The target is a putative 4-hydroxy-4-methyl-2-oxoglutarate aldolase from Rhizobiaceae.

Target sequence: MSELIRQAIASGVGVGQISDAMDELGLPRNAGGGYRLLGGKGGTVFGRAFTLKQITIPSGETGIVRQGEAALSLANSGDILVVDAGGNTAMATWGEGHSLRAQINGLSGIVLHGATRDSEALATGSLPILCRGTSPVRSKGRLHTVSVGEPVTIDSVIIKRGDLVAISVDGLACIPSDHETAVLIKACEIQQMERERDVQMRGQISGRTSR

Starting minibinder sequence: SKISDEQLLKDLVILKRMAQRGGISEEEYSKVYSLVDDDDDISYEDLAEALKEMLELLEKEVLENEEADEETKKIVKKDVDEIKKRARKGGIKV

In silico complex, binder last:
């Protein structure tokens, strides 16, 4: 299993190729877009999901946010932390302090079905963060974590703790655990076929005298 | 002088990994890390308290556990001792 993941990373398999692989295998589409990407070094980032679900709470009520705890201790090195804040961009569930914790813990990336703040600082950092938007309003006193490590569904993408997630500028794909091997093999095959086609087409364009 | 916040966070990650190695459940150690869940600013006092509580947990559940694996105890003790030394040098009572 980990050898296939290493191969996919080394070859640069994309989120689109993973999505296409799931289509070709007759699996439900478990990929989605509509994110802004902050930070990272480009390309596709893979990691095991660690999931949180948050809801909005009334002003003046006490809530427990927990994304800082998850970033530092609950998620493991190499994981992608997935925070489902219901798509809420009125307030930020993430910031630079959370990113510092995640980086120290060695997380591979962050997915926010919600907003972040500190986006200028985060955009120059090495930790890739997918988010729905930005907000200067902090989550303390406004959000409450209702589940930790339980499945989340983000715009019909089902993500379970431990599922292999891939993220890039195009969005995310979550590979169902019982199909991980088949999807990764197919995605690598699709990538190789597309690479060979692209080399062939560029050769034909370069060989033309009428340019 | 005080230990930097960054170094305390690094030590907390090491202690979490030692708790995992020592068979301490996520439920048990996660209670300690709720102290460092605050949004923007991490209180030095909260970091120091989390450090103390993790060290105590590892001492009690791993190092003082007669049924724990001896190789695991040796590995955990090495990191615990190093972190204790750094903490004491920084004025944290451990």
């Amino acid at each position: 299993m980990s050898e296939l993941i290493r191969q996919a990373i080394a070859s640069g398999v994309g989120v689109g190729q993973i999505s296409d692989a799931m289509d070709e295998l007759g699996l439900p589409r478990n990929a989605g877009g509509g994110y802004r990407l902050l930070g990272g070094k480009g390309g596709t980032v893979f990691g095991r999901a660690f999931t949180l679900k948050q809801i909005t709470i009334p002003s003046g009520e006490t809530g427990i946010v927990r994304q800082g705890e998850a970033a530092l201790s609950l998620a493991n090195s190499g994981d992608i932390l997935v925070v489902d804040a219901g798509g809420n961009t009125a307030m930020a569930t993430w910031g630079e302090g959370h990113s510092l914790r995640a980086q120290i813990n060695g997380l591979s990336g962050i997915v926010l079905h919600g907003a972040t703040r500190d986006s200028e600082a985060l955009a120059t950092g090495s930790l890739p963060i997918l988010c729905r938007g930005t907000s200067p309003v902090r989550s303390k006193g406004r959000l409450h974590t209702v589940s930790v490590g339980e499945p989340v569904t983000i715009d019909s993408v089902i993500i379970k703790r431990g599922d292999l997630v891939a993220i890039s500028v195009d969005g995310l794909a979550c590979i169902p655990s019982d199909h991980e091997t088949a999807v990764l093999i197919k995605a690598c095959e699709i990538q190789q076929m597309e690479r060979e086609r692209d080399v062939q087409m560029r050769g034909q364009i370069s060989g033309r005298t009428s340019r | 002088s005080k230990i930097s916040d960054e170094q305390l966070l690094k030590d907390l990650v090491i202690l979490k990994r030692m708790a995992q190695r020592g068979g301490i459940s996520e439920e048990e150690y996660s209670k300690v890390y709720s102290l460092v869940d605050d949004d923007d600013d991490i209180s030095y006092e909260d970091l120091a308290e989390a450090l103390k509580e993790m060290l105590e947990l590892l001492e009690k559940e791993v190092l003082e556990n007669e049924e724990a694996d001896e190789e695991t105890k040796k590995i955990v003790k090495k990191d615990v001792d190093e972190i204790k030394k750094r903490a004491r040098k920084g004025g944290i009572k451990v």

Every structure and every verdict on binding here comes from computation, not from experiment.

## Mutant 1: K10W, L12M, V13I, I42L

The mutant with K10W, L12M and V13I in helix 1 and I42L in a loop is a much poorer predicted binder than the starting design, the first incumbent. The new side chains mostly keep the old partners: W10 lies against target I104, I13 against L72, I104 and N105, and L42 against R101. M12 gives up a faint contact with L72. Farther along the helix, binder R17 and Q20 lose their hydrogen bonds to the target's N105 backbone and N76, perhaps because the added bulk nudges the helix.

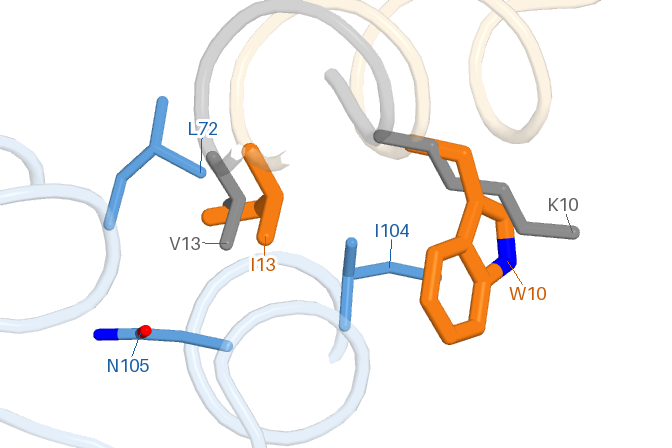
Binder swaps V13I and K10W beside target L72, I104 and N105, with old side chains gray, new ones orange and target residues blue. Here and below, any dashes link polar atoms that lie close in one sampled model; only those that persist from model to model count as bonds in the text.

## Mutant 2: S30D, D39N

Together, S30D in helix 2 and D39N in the following loop are predicted to diminish binding sharply. In the incumbent, S30 grazes target E69 and L74, while D39 forms a salt bridge with target R117 and a backbone hydrogen bond to R101. The mutant has no reliable placement on the target. An aspartate near E69 could be repelled, and neutral asparagine cannot keep the salt bridge, so either swap may be responsible.

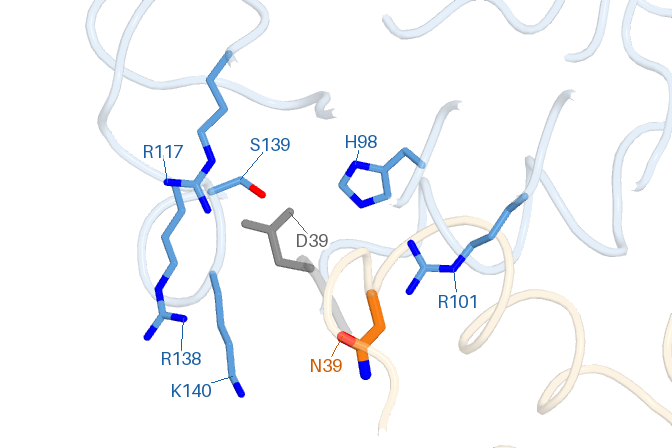
D39N near target R101, R117, R138 and K140, with the mutant overlaid on the incumbent's pose.

## Mutant 3: D37E, D40Q

The loop swaps D37E and D40Q are expected to hurt badly. Binder D37 hydrogen-bonds to the backbone of target R66, G68 and E69, and D40 pairs with R117, although it also sits near the like-charged D118. The model cannot settle on a complex for the mutant. Glutamate keeps the charge but may be too long for those backbone bonds, while glutamine forfeits the ion pair.

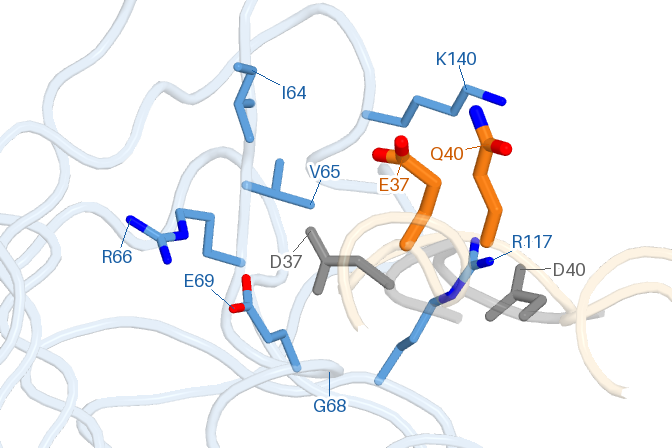
D40Q and D37E near target R66, G68, E69 and R117, with the mutant overlaid on the incumbent's pose.

## Mutant 4: K16R, Q20H, E26Y, S30A

With K16R and Q20H in helix 1 and E26Y and S30A in helix 2, the design is far less likely to bind, by the model. Binder K16 hydrogen-bonds to target N76 and N105 and to the backbone of S73 and A75. Q20 also bonds to N76, and E26 pairs with R161. No dependable pose emerges for the mutant. Arginine's broad tip may not fit where lysine's compact amine does, and tyrosine removes the charge facing R161.

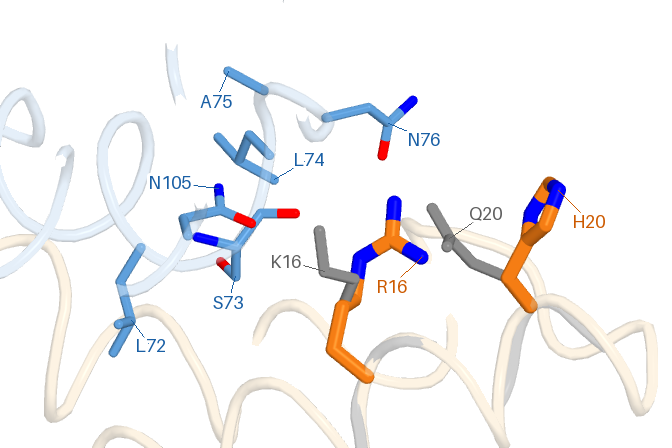
K16R and Q20H near target S73, A75, N76 and N105, with the mutant overlaid on the incumbent's pose.

## Mutant 5: K16S, Q20S, S30K, S34R

Combining K16S and Q20S in helix 1 with S30K and S34R in helix 2 gives a much poorer predicted binder. The short serines lose the hydrogen bonds around target N76, and the binder settles in a different position. K30 now bonds to target N105 and the L72 backbone, R34 skims L72 and S73, and S16 and Y33 meet I104. Binder L9 leaves L72 and I104, and K10 also leaves I104. The new contacts apparently do not compensate.

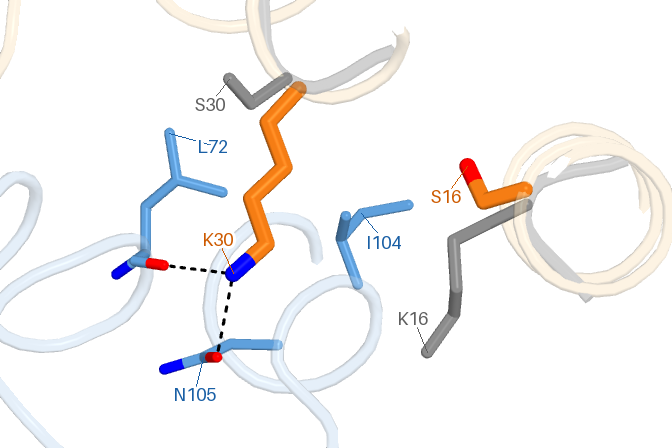
K16S and S30K near target L72, I104 and N105, with the old binder overlaid on the new pose.

## Mutant 6: R17E, Q20D, Y33V, D37H

R17E and Q20D in helix 1, Y33V in helix 2 and the loop swap D37H are predicted to diminish binding greatly. In the incumbent, R17 bonds to the target's N105 backbone, Q20 bonds to N76, Y33 covers L72 and S73, and D37 engages the backbone around G68. The mutant's placement is uncertain. Reversing the charge at 17, shrinking the side chain at 33 and removing the carboxylate at 37 could each disturb a different patch.

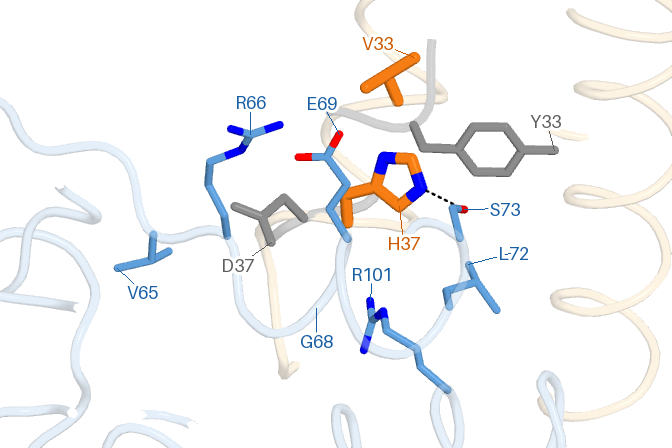
D37H and Y33V near target R66, G68, E69, L72 and S73.

## Mutant 7: K10E, E26P, D38N, D39Y

This mutant carries K10E in helix 1, E26P in helix 2 and the loop swaps D38N and D39Y, a set expected to hurt severely. Binder K10 originally rests against target I104, and D38 brushes H98 and R101. The model finds no convincing arrangement for the mutant. Neither P26 nor Y39 can keep its predecessor's salt bridge, to target R161 and R117 respectively, and proline may also distort the helix.

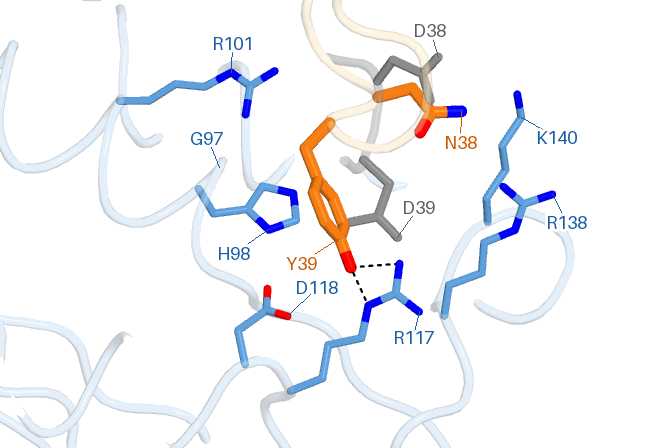
D39Y and D38N near target H98, R101, R117, R138 and K140.

## Mutant 8: Y33R, V36F

Y33R in helix 2 and V36F in the loop make binding much less likely, by the model. Binder Y33 lies across target L72 and S73, while V36 bonds to R101 through its backbone. The mutant does not dock reliably. A flexible, charged arginine may be a poor substitute for a ring beside leucine. Phenylalanine could in principle keep the backbone bond, but its bulk may reshape the loop.

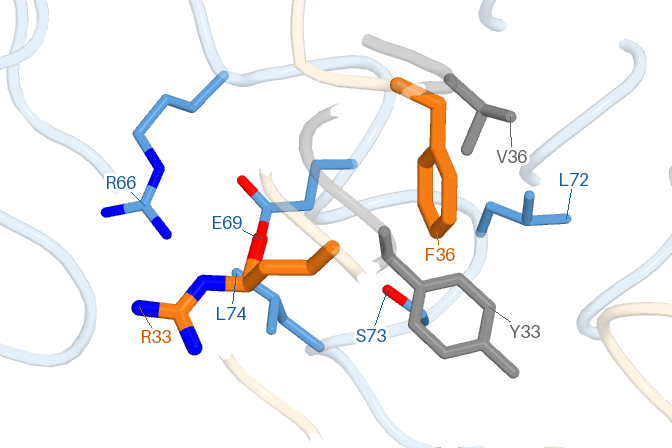
Y33R and V36F near target R66, E69, L72 and S73.

## Mutant 9: Y33N, D40Y

Pairing Y33N in helix 2 with D40Y in the loop yields a far poorer predicted binder, without a trustworthy pose. Asparagine offers much less surface to target L72 and S73 than the original ring. Tyrosine at 40 removes the like-charge approach to target D118, but also the salt bridge to R117. Either lost contact could matter.

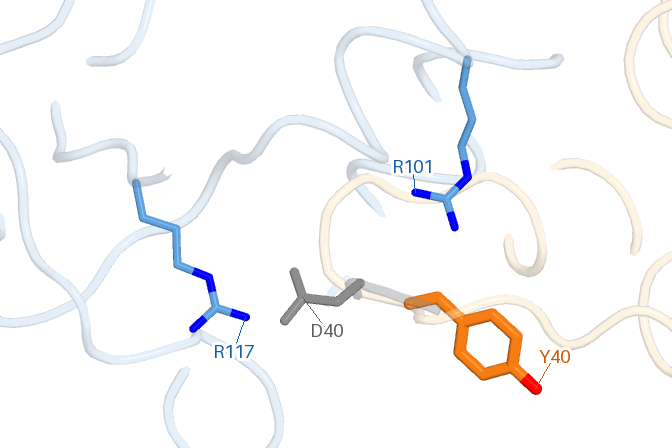
D40Y near target R101 and R117, with the mutant overlaid on the incumbent's pose.

## Mutant 10: E6D, K16R, Y29K, D39M

E6D and K16R in helix 1, Y29K in helix 2 and D39M in the loop are predicted to diminish binding steeply. Binder E6 and Y29 only graze target I104 and S73, respectively, and the mutant's own contacts cannot be established. Suspicion falls more on the other swaps, which alter the lysine bonded around target N76 and remove an acid paired with R117, but neither is tested alone.

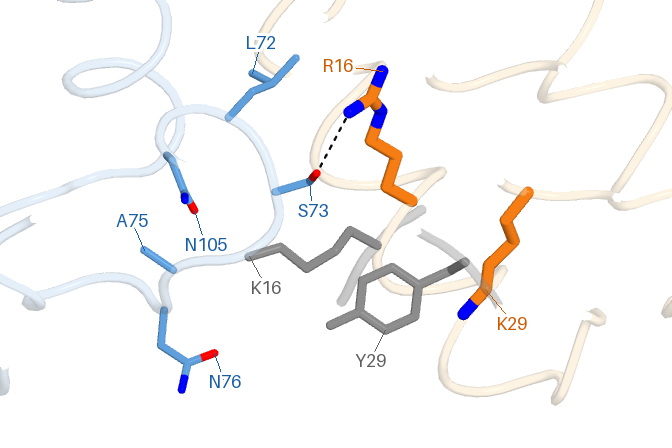
K16R and Y29K near target S73, A75, N76 and N105.

## Mutant 11: K2R, D5T, D41E, D79N

K2R near the N-terminus, D5T in helix 1, D41E in the acidic loop and D79N in helix 4 are predicted to boost binding. None of the original residues touches the target consistently, and afterward only E41 comes within reach, lightly meeting target R101. A longer acid suits an arginine neighbor, but so faint a contact does not explain the gain. This mutant becomes the incumbent, carrying all four swaps forward.

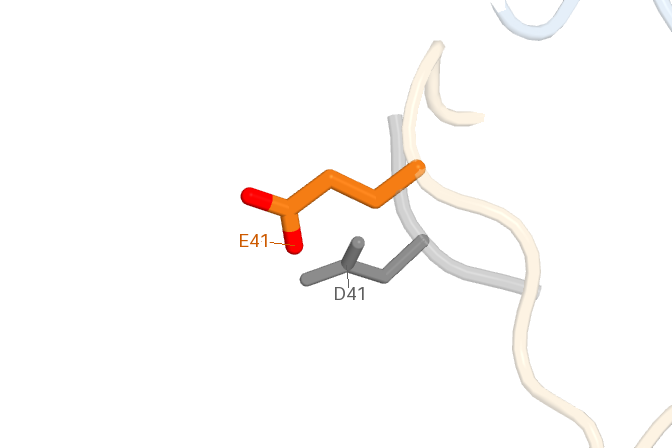
D41E, with no target residue close enough to be drawn.

## Mutant 12: V13H, D40Y

Added to the new incumbent, V13H in helix 1 and D40Y in the loop are expected to hurt considerably. Binder V13 nestles among target L72, I104 and N105, and D40 now touches G95 as well as pairing with R117. The mutant cannot be placed with confidence. Histidine may be too large and polar for the mostly hydrophobic site, and tyrosine again removes the charge facing R117.

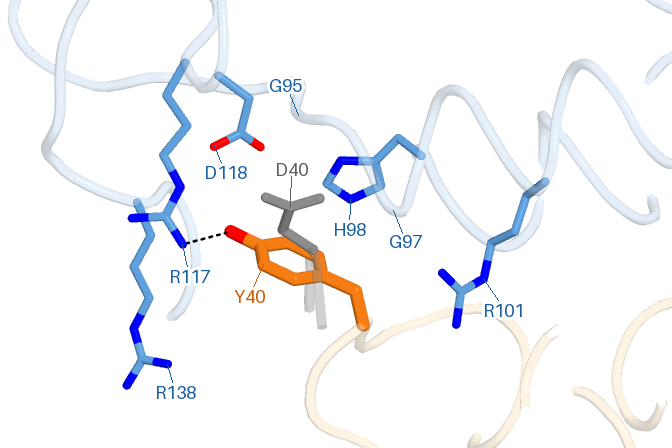
D40Y near target G95, H98, R117 and D118.

## Mutant 13: E6F, Y29N, S30Q, D39N

The mutant with E6F in helix 1, Y29N and S30Q in helix 2 and D39N in the loop is far less likely to bind, by the model. Its position on the target is unresolved. The three helical residues make only glancing contacts in the incumbent, whereas D39 now lies against target R138 and K140 and keeps its backbone bond to R101. Neutralizing an acid among these basic residues is a plausible cause, though not an isolated one.

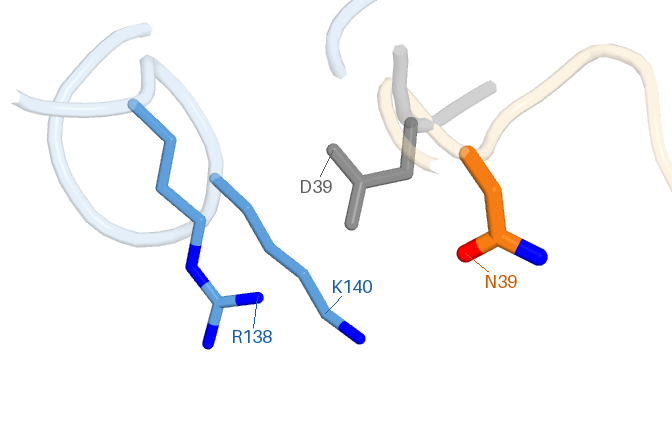
D39N near target R138 and K140.

## Mutant 14: E6M, L9W, Y33I, D39K

A much poorer predicted binder results from E6M and L9W in helix 1, Y33I in helix 2 and D39K in the loop. No credible complex is modelled. Binder L9 fits against target L72, L100 and I104, where tryptophan may be too bulky. Isoleucine lacks Y33's flat surface for L72 and S73, and K39 would bring positive charge toward target R138 and K140.

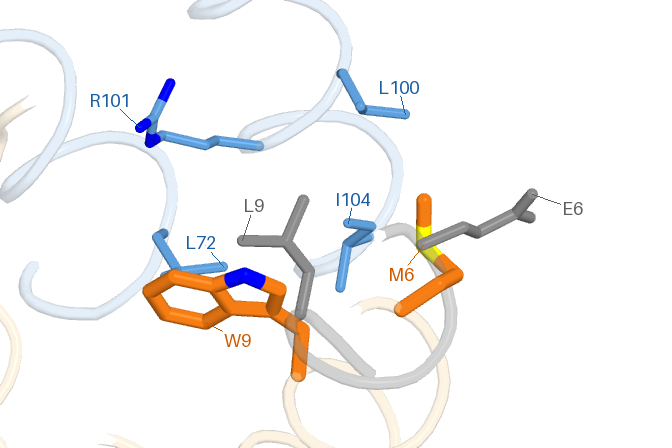
L9W and E6M near target L72, L100, R101 and I104.

## Mutant 15: E6S, E26D, D39Q, D40N

E6S in helix 1, E26D in helix 2 and the loop swaps D39Q and D40N are predicted to diminish binding substantially. S6 still grazes target I104, and the shorter D26 keeps the salt bridge to R161 but loses L74. Q39 retains R101 and K140 but leaves R138. N40 trades the R117 salt bridge for hydrogen bonds to target D118 and the E96 and G97 backbone. The result suggests that these bonds do not make up for the lost charge and packing.

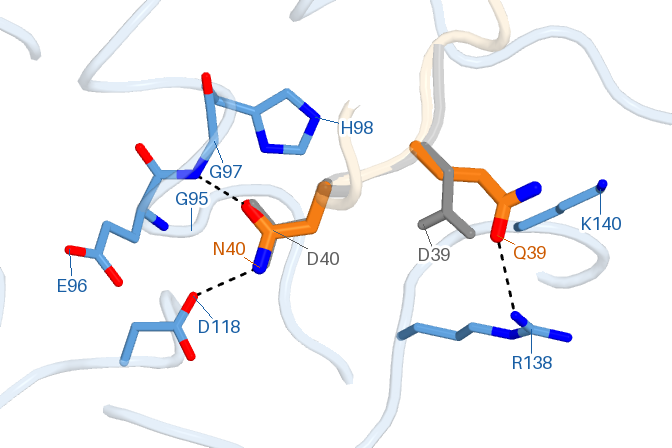
D40N and D39Q near target E96, G97, D118, R138 and K140.

## Mutant 16: A50V, E53K

A50V and E53K, both in helix 3, are expected to help. Neither position makes a lasting contact with the target before or after the swap. Elsewhere, binder L12 now rests against target L72, and S30 gains hydrogen bonds to R66 and E69. The effect is presumably indirect, perhaps through how the binder's helices sit together. Both swaps are kept, and this mutant becomes the incumbent.

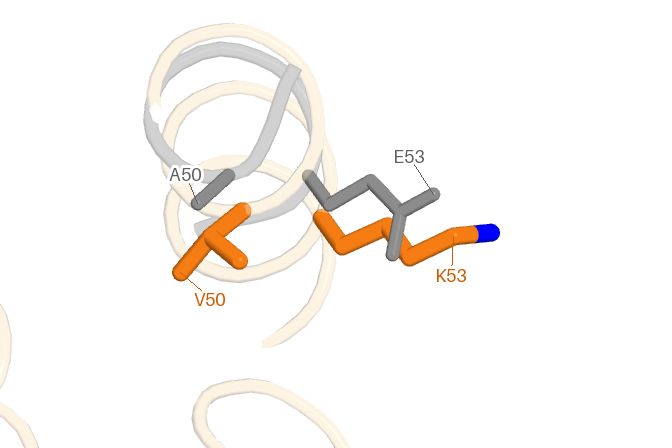
A50V and E53K, with no target residue close enough to be drawn.

## Mutant 17: E6Y, E26Q

With E6Y in helix 1 and E26Q in helix 2, the design is a poorer predicted binder than the incumbent. Y6 makes fuller contact with target I104 than glutamate does, and binder Y29 gains a hydrogen bond to the S73 backbone. Q26 still touches target L74, but its link to R161 changes from a salt bridge to a neutral hydrogen bond. That change may outweigh the added contacts, although the two swaps are not separated.

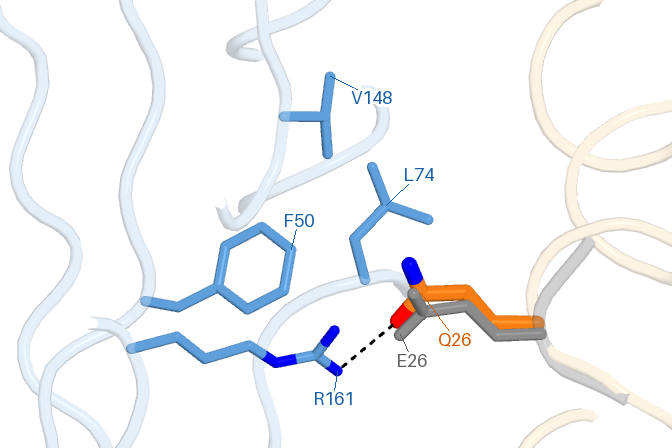
E26Q near target F50, L74, V148 and R161.

## The final design

The best design is mutant 16, which carries K2R, D5T, D41E, A50V, E53K and D79N. It is a far better predicted binder than the start, and its interface is modelled with confidence.

Final sequence: SRISTEQLLKDLVILKRMAQRGGISEEEYSKVYSLVDDDDEISYEDLAEVLKKMLELLEKEVLENEEADEETKKIVKKNVDEIKKRARKGGIKV

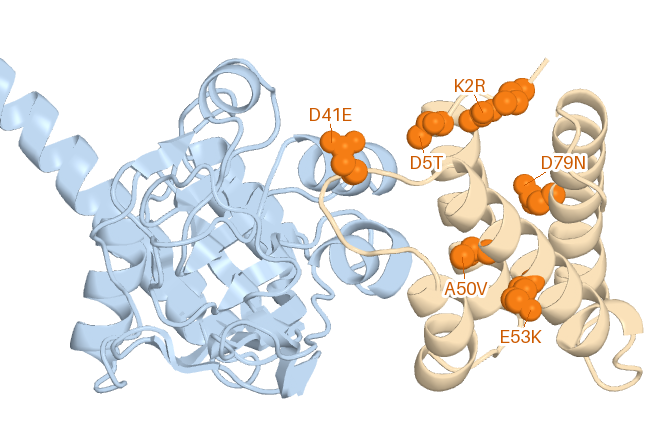
The whole final complex, with the target pale blue, the binder pale orange and side chains that differ from the start as orange spheres.

## What the predictions favor

Every mutant combines swaps, so preferences at single positions are inferences. On helix 1, the predictions favor modest aliphatic side chains at binder L9, L12 and V13, against the target patch formed by L72, L100 and I104. Beside them, long polar side chains supply hydrogen bonds: K16 to target N76 and the A75 backbone, R17 to the N105 backbone and Q20 to N76. On helix 2, they favor glutamate at 26 to reach both L74 and R161, serine at 30 to bond with R66 and E69, and tyrosines at 29 and 33 against S73.

The loop is best kept acidic. In the final model, binder D37 pairs with target K140, D39 with R138 and D40 with R117, despite the nearby D118. D38 takes over the backbone bonds from R66 to E69, while D39, E41 and I42 hold R101.

The predictions argue against neutralizing the loop's aspartates at 37 to 40 or E26, enlarging residues 9 and 13, and replacing K16 or Y33. The predicted gains come from leaving these contact residues intact and changing positions at or beyond the edge of the interface.